# Substitutions in a nanobody against UPF0102 protein AMED_1967

The target is UPF0102 protein AMED_1967, from Actinomycetes: MTGTDELARHRRDLGAWGEDIALGYLRDRGLVLLARNWRCREGELDLVFTDRTRIIVCEVKTRSGTEFGLPTETVTEEKAGRVRRAAQRWLREFRLGWCSVRYDVVTILAEPGTRPRLQHIEAAF

The starting nanobody binder, numbered sequentially along its chain: QVQLQESGGGLVQPGGSLRLSCAASGFTIRVNDMSWVRQAPGEGREWVSDIYYPRNRKFYADSVKGRFTIARDNVKNTLYLLMDSLKSDDTAVYYCARAEFPTEDDEDDGFEHWGQGTQVTVSS

Predicted complex (target, then binder):
């Protein structure tokens, strides 16, 4: 097992944990989960919820570093485009008719040695 | 009527070990995020460790990382803190708590319930 394989496993585990946290956080705020880790040819959706009036697509980002480099927390326009296209595919596949969609970001900051924290940005893109 | 009862504290010499227990009633530890927090005399509360549902992912403060282990026994509905290589700076009252995940707000919204605590004293 190389060090690169170990890092990839840690990132997958951390990402799965971040999604678990975001899921619990959003459920506690009254949202109902409709899909998790849904994939299609156009992209992928981390979490899909409803608040009973609209669809909320939530991108989850988990960060664990405090080392060098400038932090970048935004979703790029390219990524946003893929998420929007995947969301439209999801709506068509599940035949949901007209739905308003909001795109959120949840960021989990999991720096070693400190208690992890969460940021939720509604309508982030 | 959520209740948490800590036990297992005591007087120990530096380098010693203790196992703290936290028995829960009124809720199920398995499906909740749980924390250990400590408070030294004259100090504010200091977060020690978290364990998260459902994957039992564990986090530790730098001051205890490598020396303490958080764990839970779902059959006994009990949370544990296994403490090794104890130092005088670990002297405190230790509390377990059910916790909400903290947000970036400055408000304290991370701990819902507290036990009565158990005293750990590390002295030569």
């Amino acid at each position: 097992m190389t060090g690169t394989d170990e890092l990839a496993r840690h990132r997958r585990d951390l990402g799965a944990w971040g999604e678990d946290i975001a899921l619990g956080y959003l459920r506690d705020r009254g949202l109902v989960l409709l899909a998790r880790n849904w994939r299609c040819r156009e992209g992928e959706l981390d979490l899909v919820f409803t608040d009973r009036t609209r669809i909320i697509v939530c991108e989850v980002k988990t960060r664990s570093g405090t080392e060098f480099g400038l932090p970048t927390e935004t979703v790029t326009e390219e990524k946003a485009g893929r998420v929007r296209r995947a969301a439209q595919r999801w709506l068509r596949e599940f035949r949901l008719g007209w739905c308003s969609v909001r795109y959120d970001v949840v960021t989990i900051l999991a720096e070693p040695g400190t208690r992890p924290r969460l940021q939720h940005i509604e309508a982030a893109f | 009527q959520v209740q948490l009862q800590e036990s297992g504290g005591g007087l120990v010499q530096p380098g010693g070990s203790l196992r703290l227990s936290c028995a829960a009633s009124g809720f199920t530890i398995r499906v909740n995020d749980m924390s250990w927090v400590r408070q030294a005399p004259g100090e504010g509360r200091e977060w020690v460790s978290d364990i998260y549902y459902p994957r039992n992912r564990k986090f530790y403060a730098d001051s205890v990382k490598g020396r303490f282990t958080i764990a839970r026994d779902n059959v006994k509905n009990t949370l544990y803190l296994l403490m090794d290589s104890l130092k005088s700076d670990d002297t405190a009252v230790y509390y377990c708590a059910r916790a909400e995940f903290p947000t970036e707000d400055d408000e304290d919204d991370g701990f819902e319930h507290w036990g009565q605590g158990t005293q750990v004293t590390v002295s030569s």

All structures and binding effects here are computed rather than measured, and may be mistaken.

## Ser35 to Gln and Thr103 to Tyr

Q: Can you tell me if Ser35 to Gln in CDR1, with Thr103 to Tyr in CDR3, compromises binding?

A: Yes, predicted binding is severely compromised. Ser35 only grazes target Arg115, and Thr103 brushes target Tyr25, Arg117 and Leu118. The candidate has no reliable pose, perhaps because one or both larger side chains do not fit.

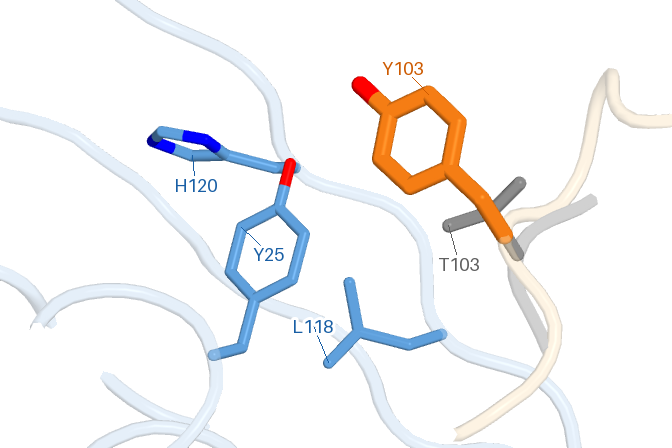
Thr103 to Tyr, with the old side chain gray, the new one orange, and target Tyr25, Leu118 and His120 blue. Here and below, any dashes link polar atoms that lie close in one sampled model; the text goes by what most predictions agree on, which may be fewer bonds.

## Phe101 to Lys

Q: Is the nanobody a worse binder after Phe101 to Lys in CDR3?

A: Yes, it is predicted to bind worse. Phe101 nestles among target Trp17, Ile21, Ile108, Pro116, Arg117 and Leu118, whereas lysine merely skims target Gly24 and Asp28. Backbone hydrogen bonds to target Gly113 and Leu118 also disappear. This largely hydrophobic pocket probably disfavors a charge.

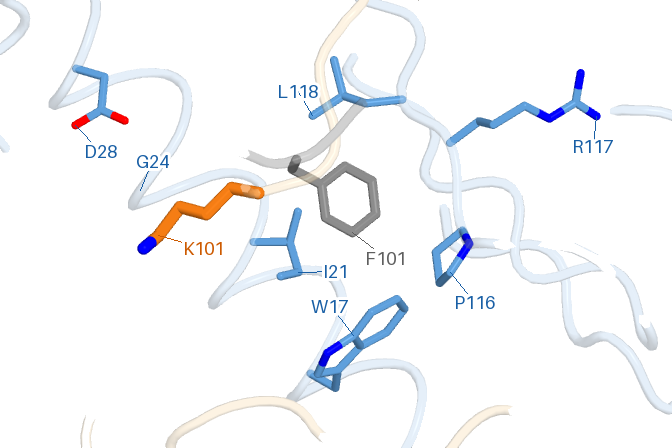
Phe101 to Lys, with target Trp17, Ile21, Gly24, Asp28 and Leu118.

## Asp50 to Gln

Q: Does Asp50 to Gln in CDR2 disrupt association with the target?

A: Yes, modelled association is badly disrupted. Asp50 forms a salt bridge with target Arg115, and the candidate cannot be placed with confidence. Neutral glutamine cannot supply that charge pairing, which likely explains the loss.

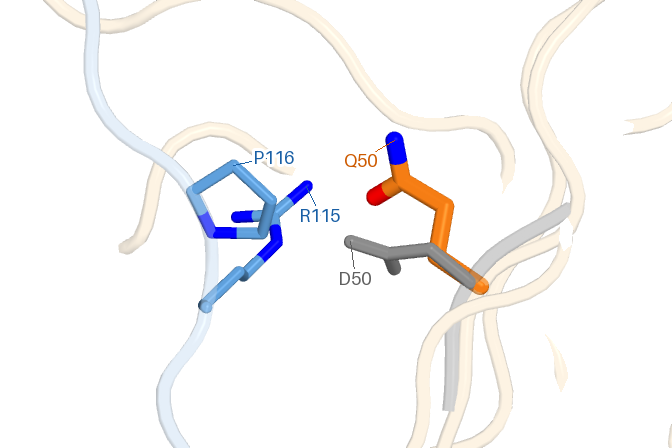
Asp50 to Gln, overlaid on the earlier pose beside target Arg115 and Pro116.

## Tyr52 to Leu and Phe101 to Glu

Q: Tyr52 to Leu in CDR2, plus Phe101 to Glu: good idea or bad idea for binding?

A: Bad idea; predicted binding drops sharply, and no dependable pose emerges. Both original rings rest against target Trp17 and Ile21. Removing that cover and bringing a charge to the pocket may both be costly.

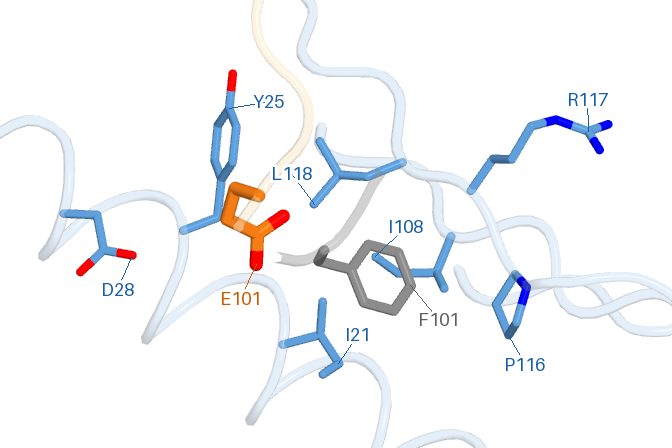
Phe101 to Glu, overlaid on the earlier pose among target Ile21, Ile108, Pro116 and Leu118.

## Pro54 to Ser and Glu104 to Gln

Q: Would you say Pro54 to Ser in CDR2, with Glu104 to Gln in CDR3, compromises binding?

A: It doesn't; it greatly strengthens predicted binding. Ser54 gives target Asp20 a hydrogen bond that proline cannot. Gln104 keeps the backbone bond to target Leu118 and adds a hydrogen bond to target Gln119. Binder Arg55 also switches its salt bridge from target Asp20 to Asp13, escaping the like charge of target Arg36. Either substitution could be responsible, and both carry forward.

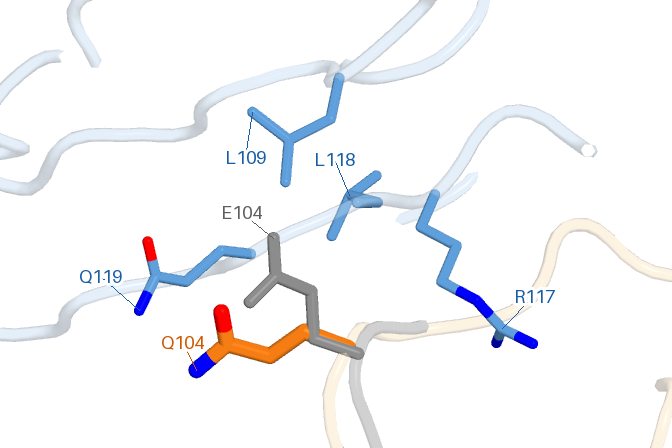
Glu104 to Gln, with target Arg117, Leu118 and Gln119.

## Asp50 to Trp

Q: After Asp50 to Trp, is this a worse binder than the best design so far?

A: Yes, it is expected to bind far worse, and its placement is uncertain. Tryptophan cannot replace the salt bridge to target Arg115, and its bulk may add crowding.

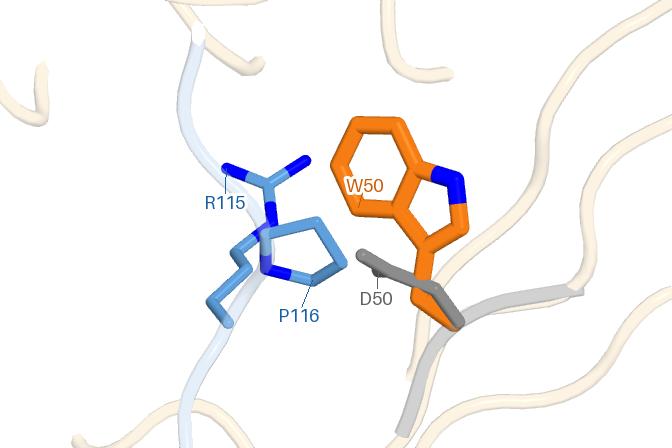
Asp50 to Trp, overlaid on the earlier pose beside target Arg115 and Pro116.

## Asp50 to Tyr and Ser54 to Asn

Q: Do Asp50 to Tyr and Ser54 to Asn disrupt association?

A: Yes, predicted association suffers heavily, leaving no trustworthy pose. The replaced residues bond to target Arg115 and Asp20, respectively. Losing the acid again seems a sufficient explanation, so we learn little about Asn54.

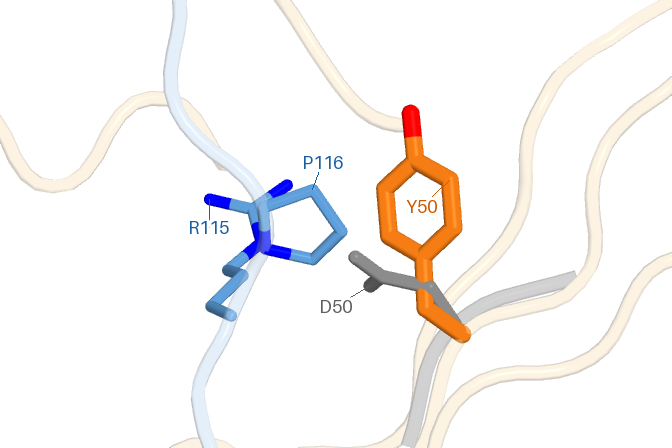
Asp50 to Tyr, overlaid on the earlier pose beside target Arg115 and Pro116.

## Arg57 to Trp

Q: How about Arg57 to Trp in CDR2: good idea or bad?

A: Neither, really. Predicted binding holds about steady. Tryptophan keeps arginine's contacts with target Leu14 and Trp17 and also reaches His10 and Asp13 on that helix. Touching more surface brings no clear benefit, so Arg57 stays.

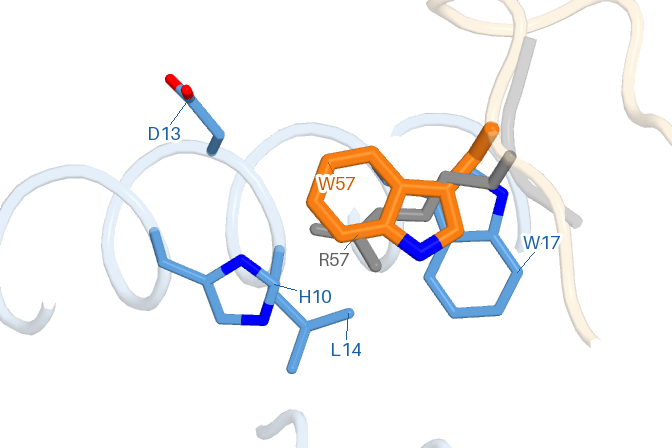
Arg57 to Trp, with target His10, Asp13, Leu14 and Trp17.

## Phe101 to Ile

Q: Can you tell me if Phe101 to Ile compromises binding?

A: It doesn't; computed binding strengthens, and Ile101 is kept. It gives up target Trp17 but retains the pocket's Ile21, Ile108, Pro116, Arg117 and Leu118. A compact, branched hydrophobe may fit more comfortably, though the contacts alone don't explain the gain.

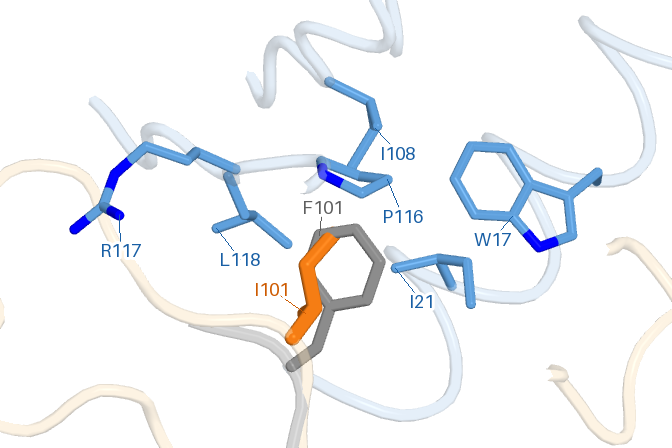
Phe101 to Ile, with target Trp17, Ile21, Ile108, Pro116 and Leu118.

## Tyr52 to Phe

Q: Does Tyr52 to Phe make a worse binder than the best design so far?

A: No, it is predicted to bind about the same. Either ring lies against target Trp17, Ile21 and Pro116, suggesting that the hydroxyl matters little. Tyr52 remains.

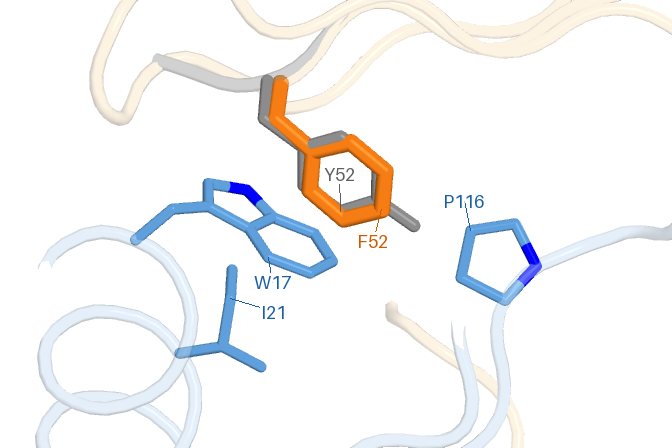
Tyr52 to Phe, with target Trp17, Ile21 and Pro116.

## Arg57 to Asp and Phe111 to Gly

Q: Does Arg57 to Asp, with Phe111 to Gly in CDR3, disrupt association?

A: Yes, modelled association is greatly weakened, with no reliable pose. Arg57 leans on target Leu14 and Trp17, and Phe111 on target Arg115. A short acid may suit that greasy patch poorly, and glycine has no side chain to pack, but the effects cannot be separated.

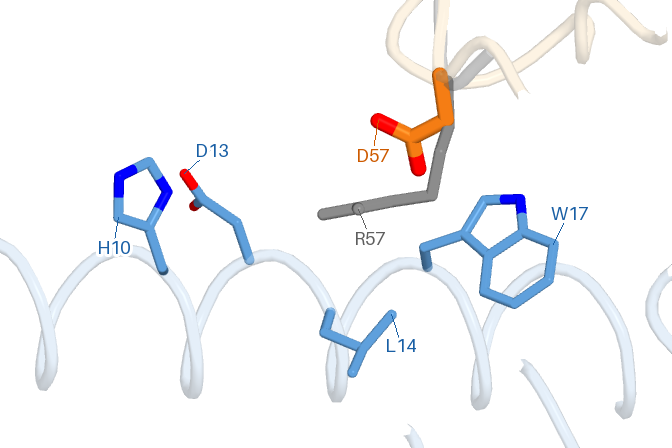
Arg57 to Asp, overlaid on the earlier pose near target Asp13, Leu14 and Trp17.

## Arg55 to Gly

Q: Arg55 to Gly in CDR2: good idea or bad?

A: Bad idea; predicted binding plunges, and the candidate finds no convincing position. Arg55 pairs with target Asp13 and touches target Ala16 and Trp17. Glycine removes that whole side chain and may also loosen the loop.

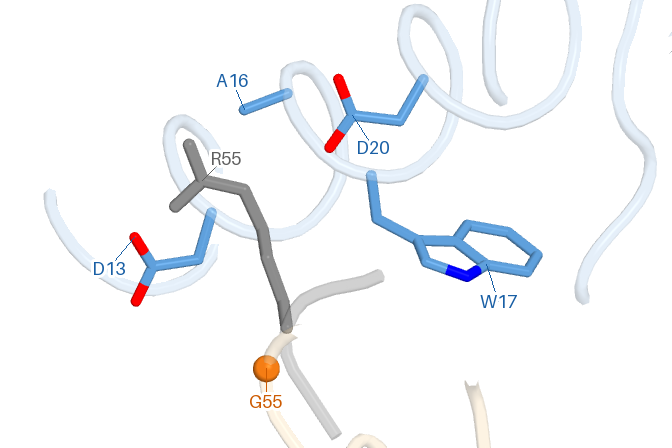
Arg55 to Gly, overlaid on the earlier pose near target Asp13, Ala16, Trp17 and Asp20.

## Arg57 to Met and Glu100 to Gln

Q: Would you say Arg57 to Met, with Glu100 to Gln in CDR3, compromises binding?

A: It doesn't; predicted binding improves, and both carry forward. Methionine covers target Leu14 and Trp17 as arginine does, without the charge. Gln100 keeps a backbone hydrogen bond to target Arg115, shedding both a salt bridge with target Arg29 and a like-charge encounter with target Asp28. Binder Phe59 loses touch with target Ala110. More hydrophobic packing, less repulsion, or both could explain the gain.

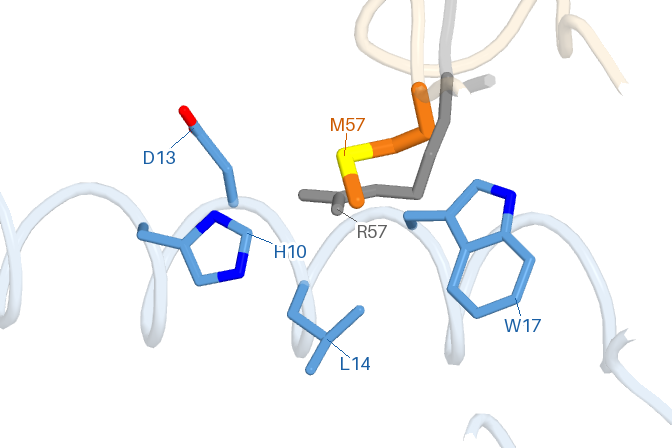
Arg57 to Met, with target His10, Asp13, Leu14 and Trp17.

## Phe59 to Arg and Asp109 to Asn

Q: Is this a worse binder after Phe59 to Arg in CDR2 and Asp109 to Asn in CDR3?

A: Yes, it is predicted to bind far worse. Arg59 gains hydrogen bonds to the target backbone at Ala110, Glu111 and Thr114 but loses phenylalanine's contact with target Leu14. Binder Tyr52 leaves target Ile21, binder Asp50 loses packing against target Arg115, and binder Asp62 loses its bond to target Gly113. Asn109 preserves the backbone bond to target Arg115, so suspicion falls on Arg59, without proof.

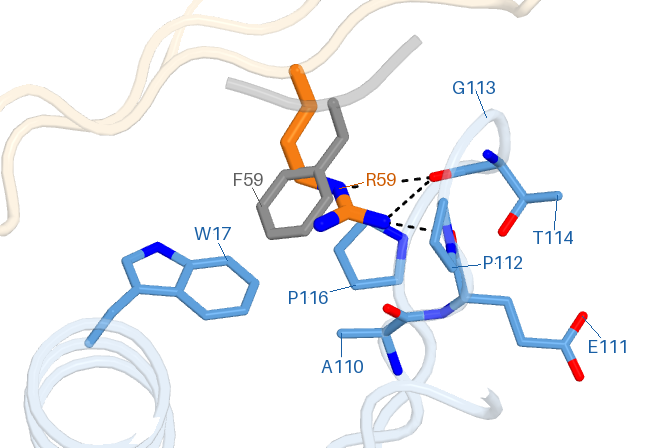
Phe59 to Arg, with target Trp17, Ala110, Glu111, Thr114 and Pro116.

## Met57 to Ser and Thr103 to Trp

Q: Do Met57 to Ser and Thr103 to Trp disrupt association?

A: Yes, computed association weakens. Where threonine makes only glancing contact, Trp103 presses against target Tyr25, Leu118 and His120 and adds a backbone hydrogen bond to target Arg117. However, Ser57 falls short of target Leu14, and binder Arg55 loses its bridge to target Asp13. Those losses may outweigh the gains.

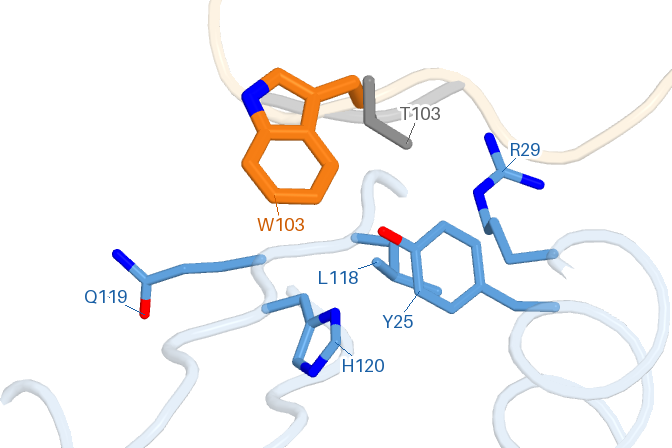
Thr103 to Trp, with target Tyr25, Leu118 and His120.

## Ser54 to Gly and Ile101 to Leu

Q: Ser54 to Gly with Ile101 to Leu: good idea or bad?

A: Bad idea; predicted affinity falls steeply. Gly54 makes no lasting contact, forfeiting the hydrogen bond to target Asp20, which now pairs with binder Arg55. Leu101 trades target Ile21 for Ile108. The missing hydroxyl, the altered pocket fit, or both may be responsible.

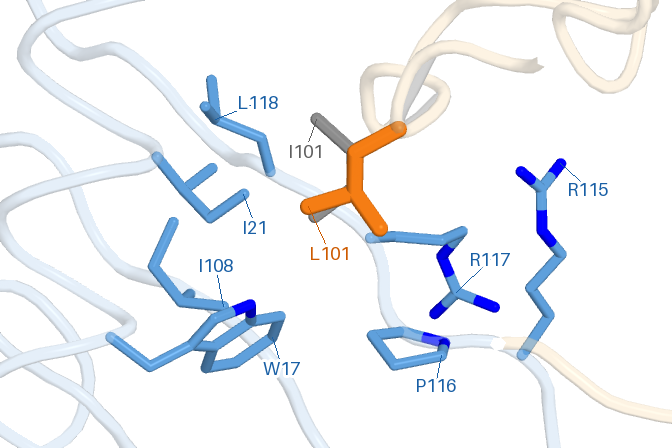
Ile101 to Leu, with target Ile21, Ile108, Pro116 and Leu118.

## Gln104 to Glu

Q: Can you tell me if Gln104 to Glu compromises binding?

A: No, predicted binding is essentially intact, and Gln104 stays. Both residues bond to the backbone of target Leu118 and touch target Gln119; glutamate's added salt bridge to target Arg117 brings no clear advantage. This reversal suggests that Ser54 supplies most of the earlier paired gain, though the surrounding design now differs.

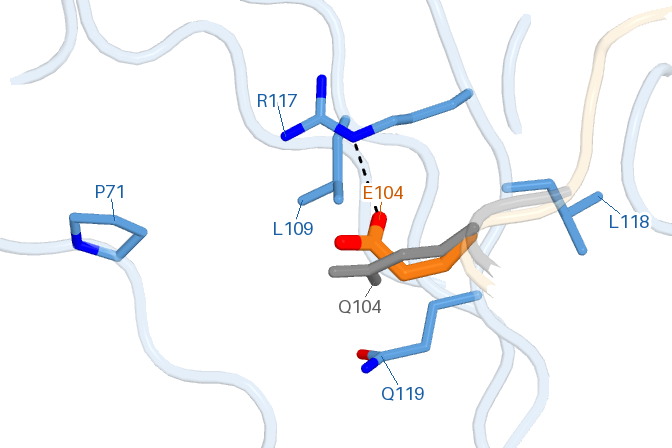
Gln104 to Glu, with target Arg117, Leu118 and Gln119.

## Ser35 to Asp and Arg55 to Thr

Q: After Ser35 to Asp and Arg55 to Thr, is this a worse binder than the best design so far?

A: Yes, it is expected to bind far worse, with no credible pose. Threonine cannot reproduce the salt bridge from Arg55 to target Asp13, a plausible cause. Ser35 only brushes target Arg115, and the effect of an acid there remains unresolved.

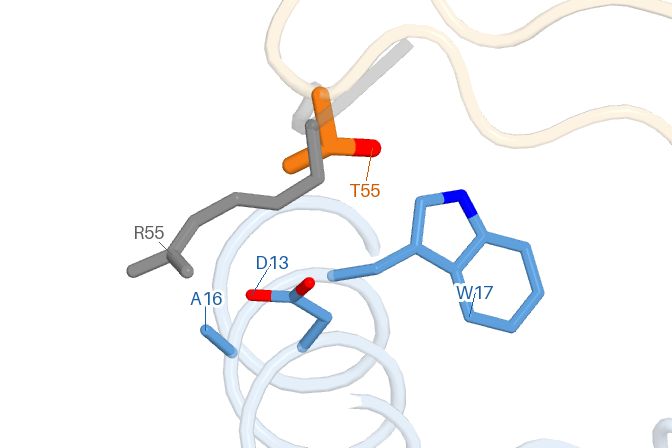
Arg55 to Thr, overlaid on the earlier pose near target Asp13, Ala16 and Trp17.

## The final design and what this target wants

The best design overall carries Pro54 to Ser, Arg57 to Met, Glu100 to Gln, Phe101 to Ile and Glu104 to Gln. It has a confidently modelled interface and is predicted to bind far better than the start.

Its sequence is: QVQLQESGGGLVQPGGSLRLSCAASGFTIRVNDMSWVRQAPGEGREWVSDIYYSRNMKFYADSVKGRFTIARDNVKNTLYLLMDSLKSDDTAVYYCARAQIPTQDDEDDGFEHWGQGTQVTVSS

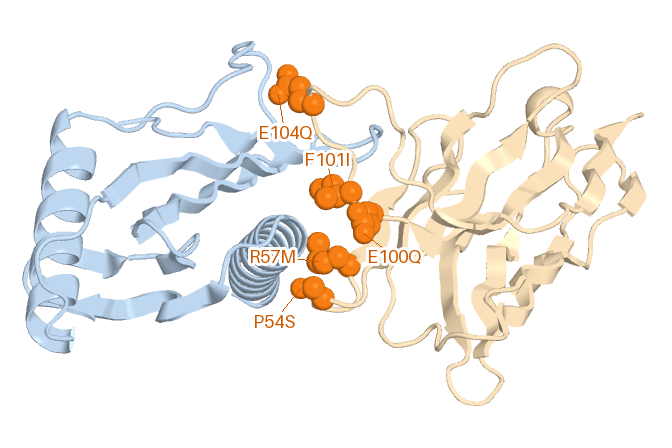
The final complex, with the target pale blue, the binder pale orange and the substituted side chains as orange spheres.

Along the target's helix, the predictions favor binder Arg55 opposite target Asp13 and a small hydrogen-bonding residue, Ser54, opposite target Asp20. Target Leu14, Trp17 and Ile21 appear to want hydrophobic cover, supplied by binder rings at 52 and 59 and a long side chain such as methionine at 57.

Around target Arg115 to Gln119, they favor an acid at binder position 50 and isoleucine in the pocket at 101, while 104 accepts glutamine or glutamate. Binder Trp47 and Phe111 lie against target Arg115, and binder Asp62, Gln100, Pro102, Gln104 and Asp109 provide backbone hydrogen bonds.

The predictions argue against replacing binder Asp50 or Arg55, or putting a charge at 101. More tentatively, since the evidence comes from paired substitutions, they discourage short side chains at 57, arginine at 59, glycine at 54 or 111, and bulky rings at 103.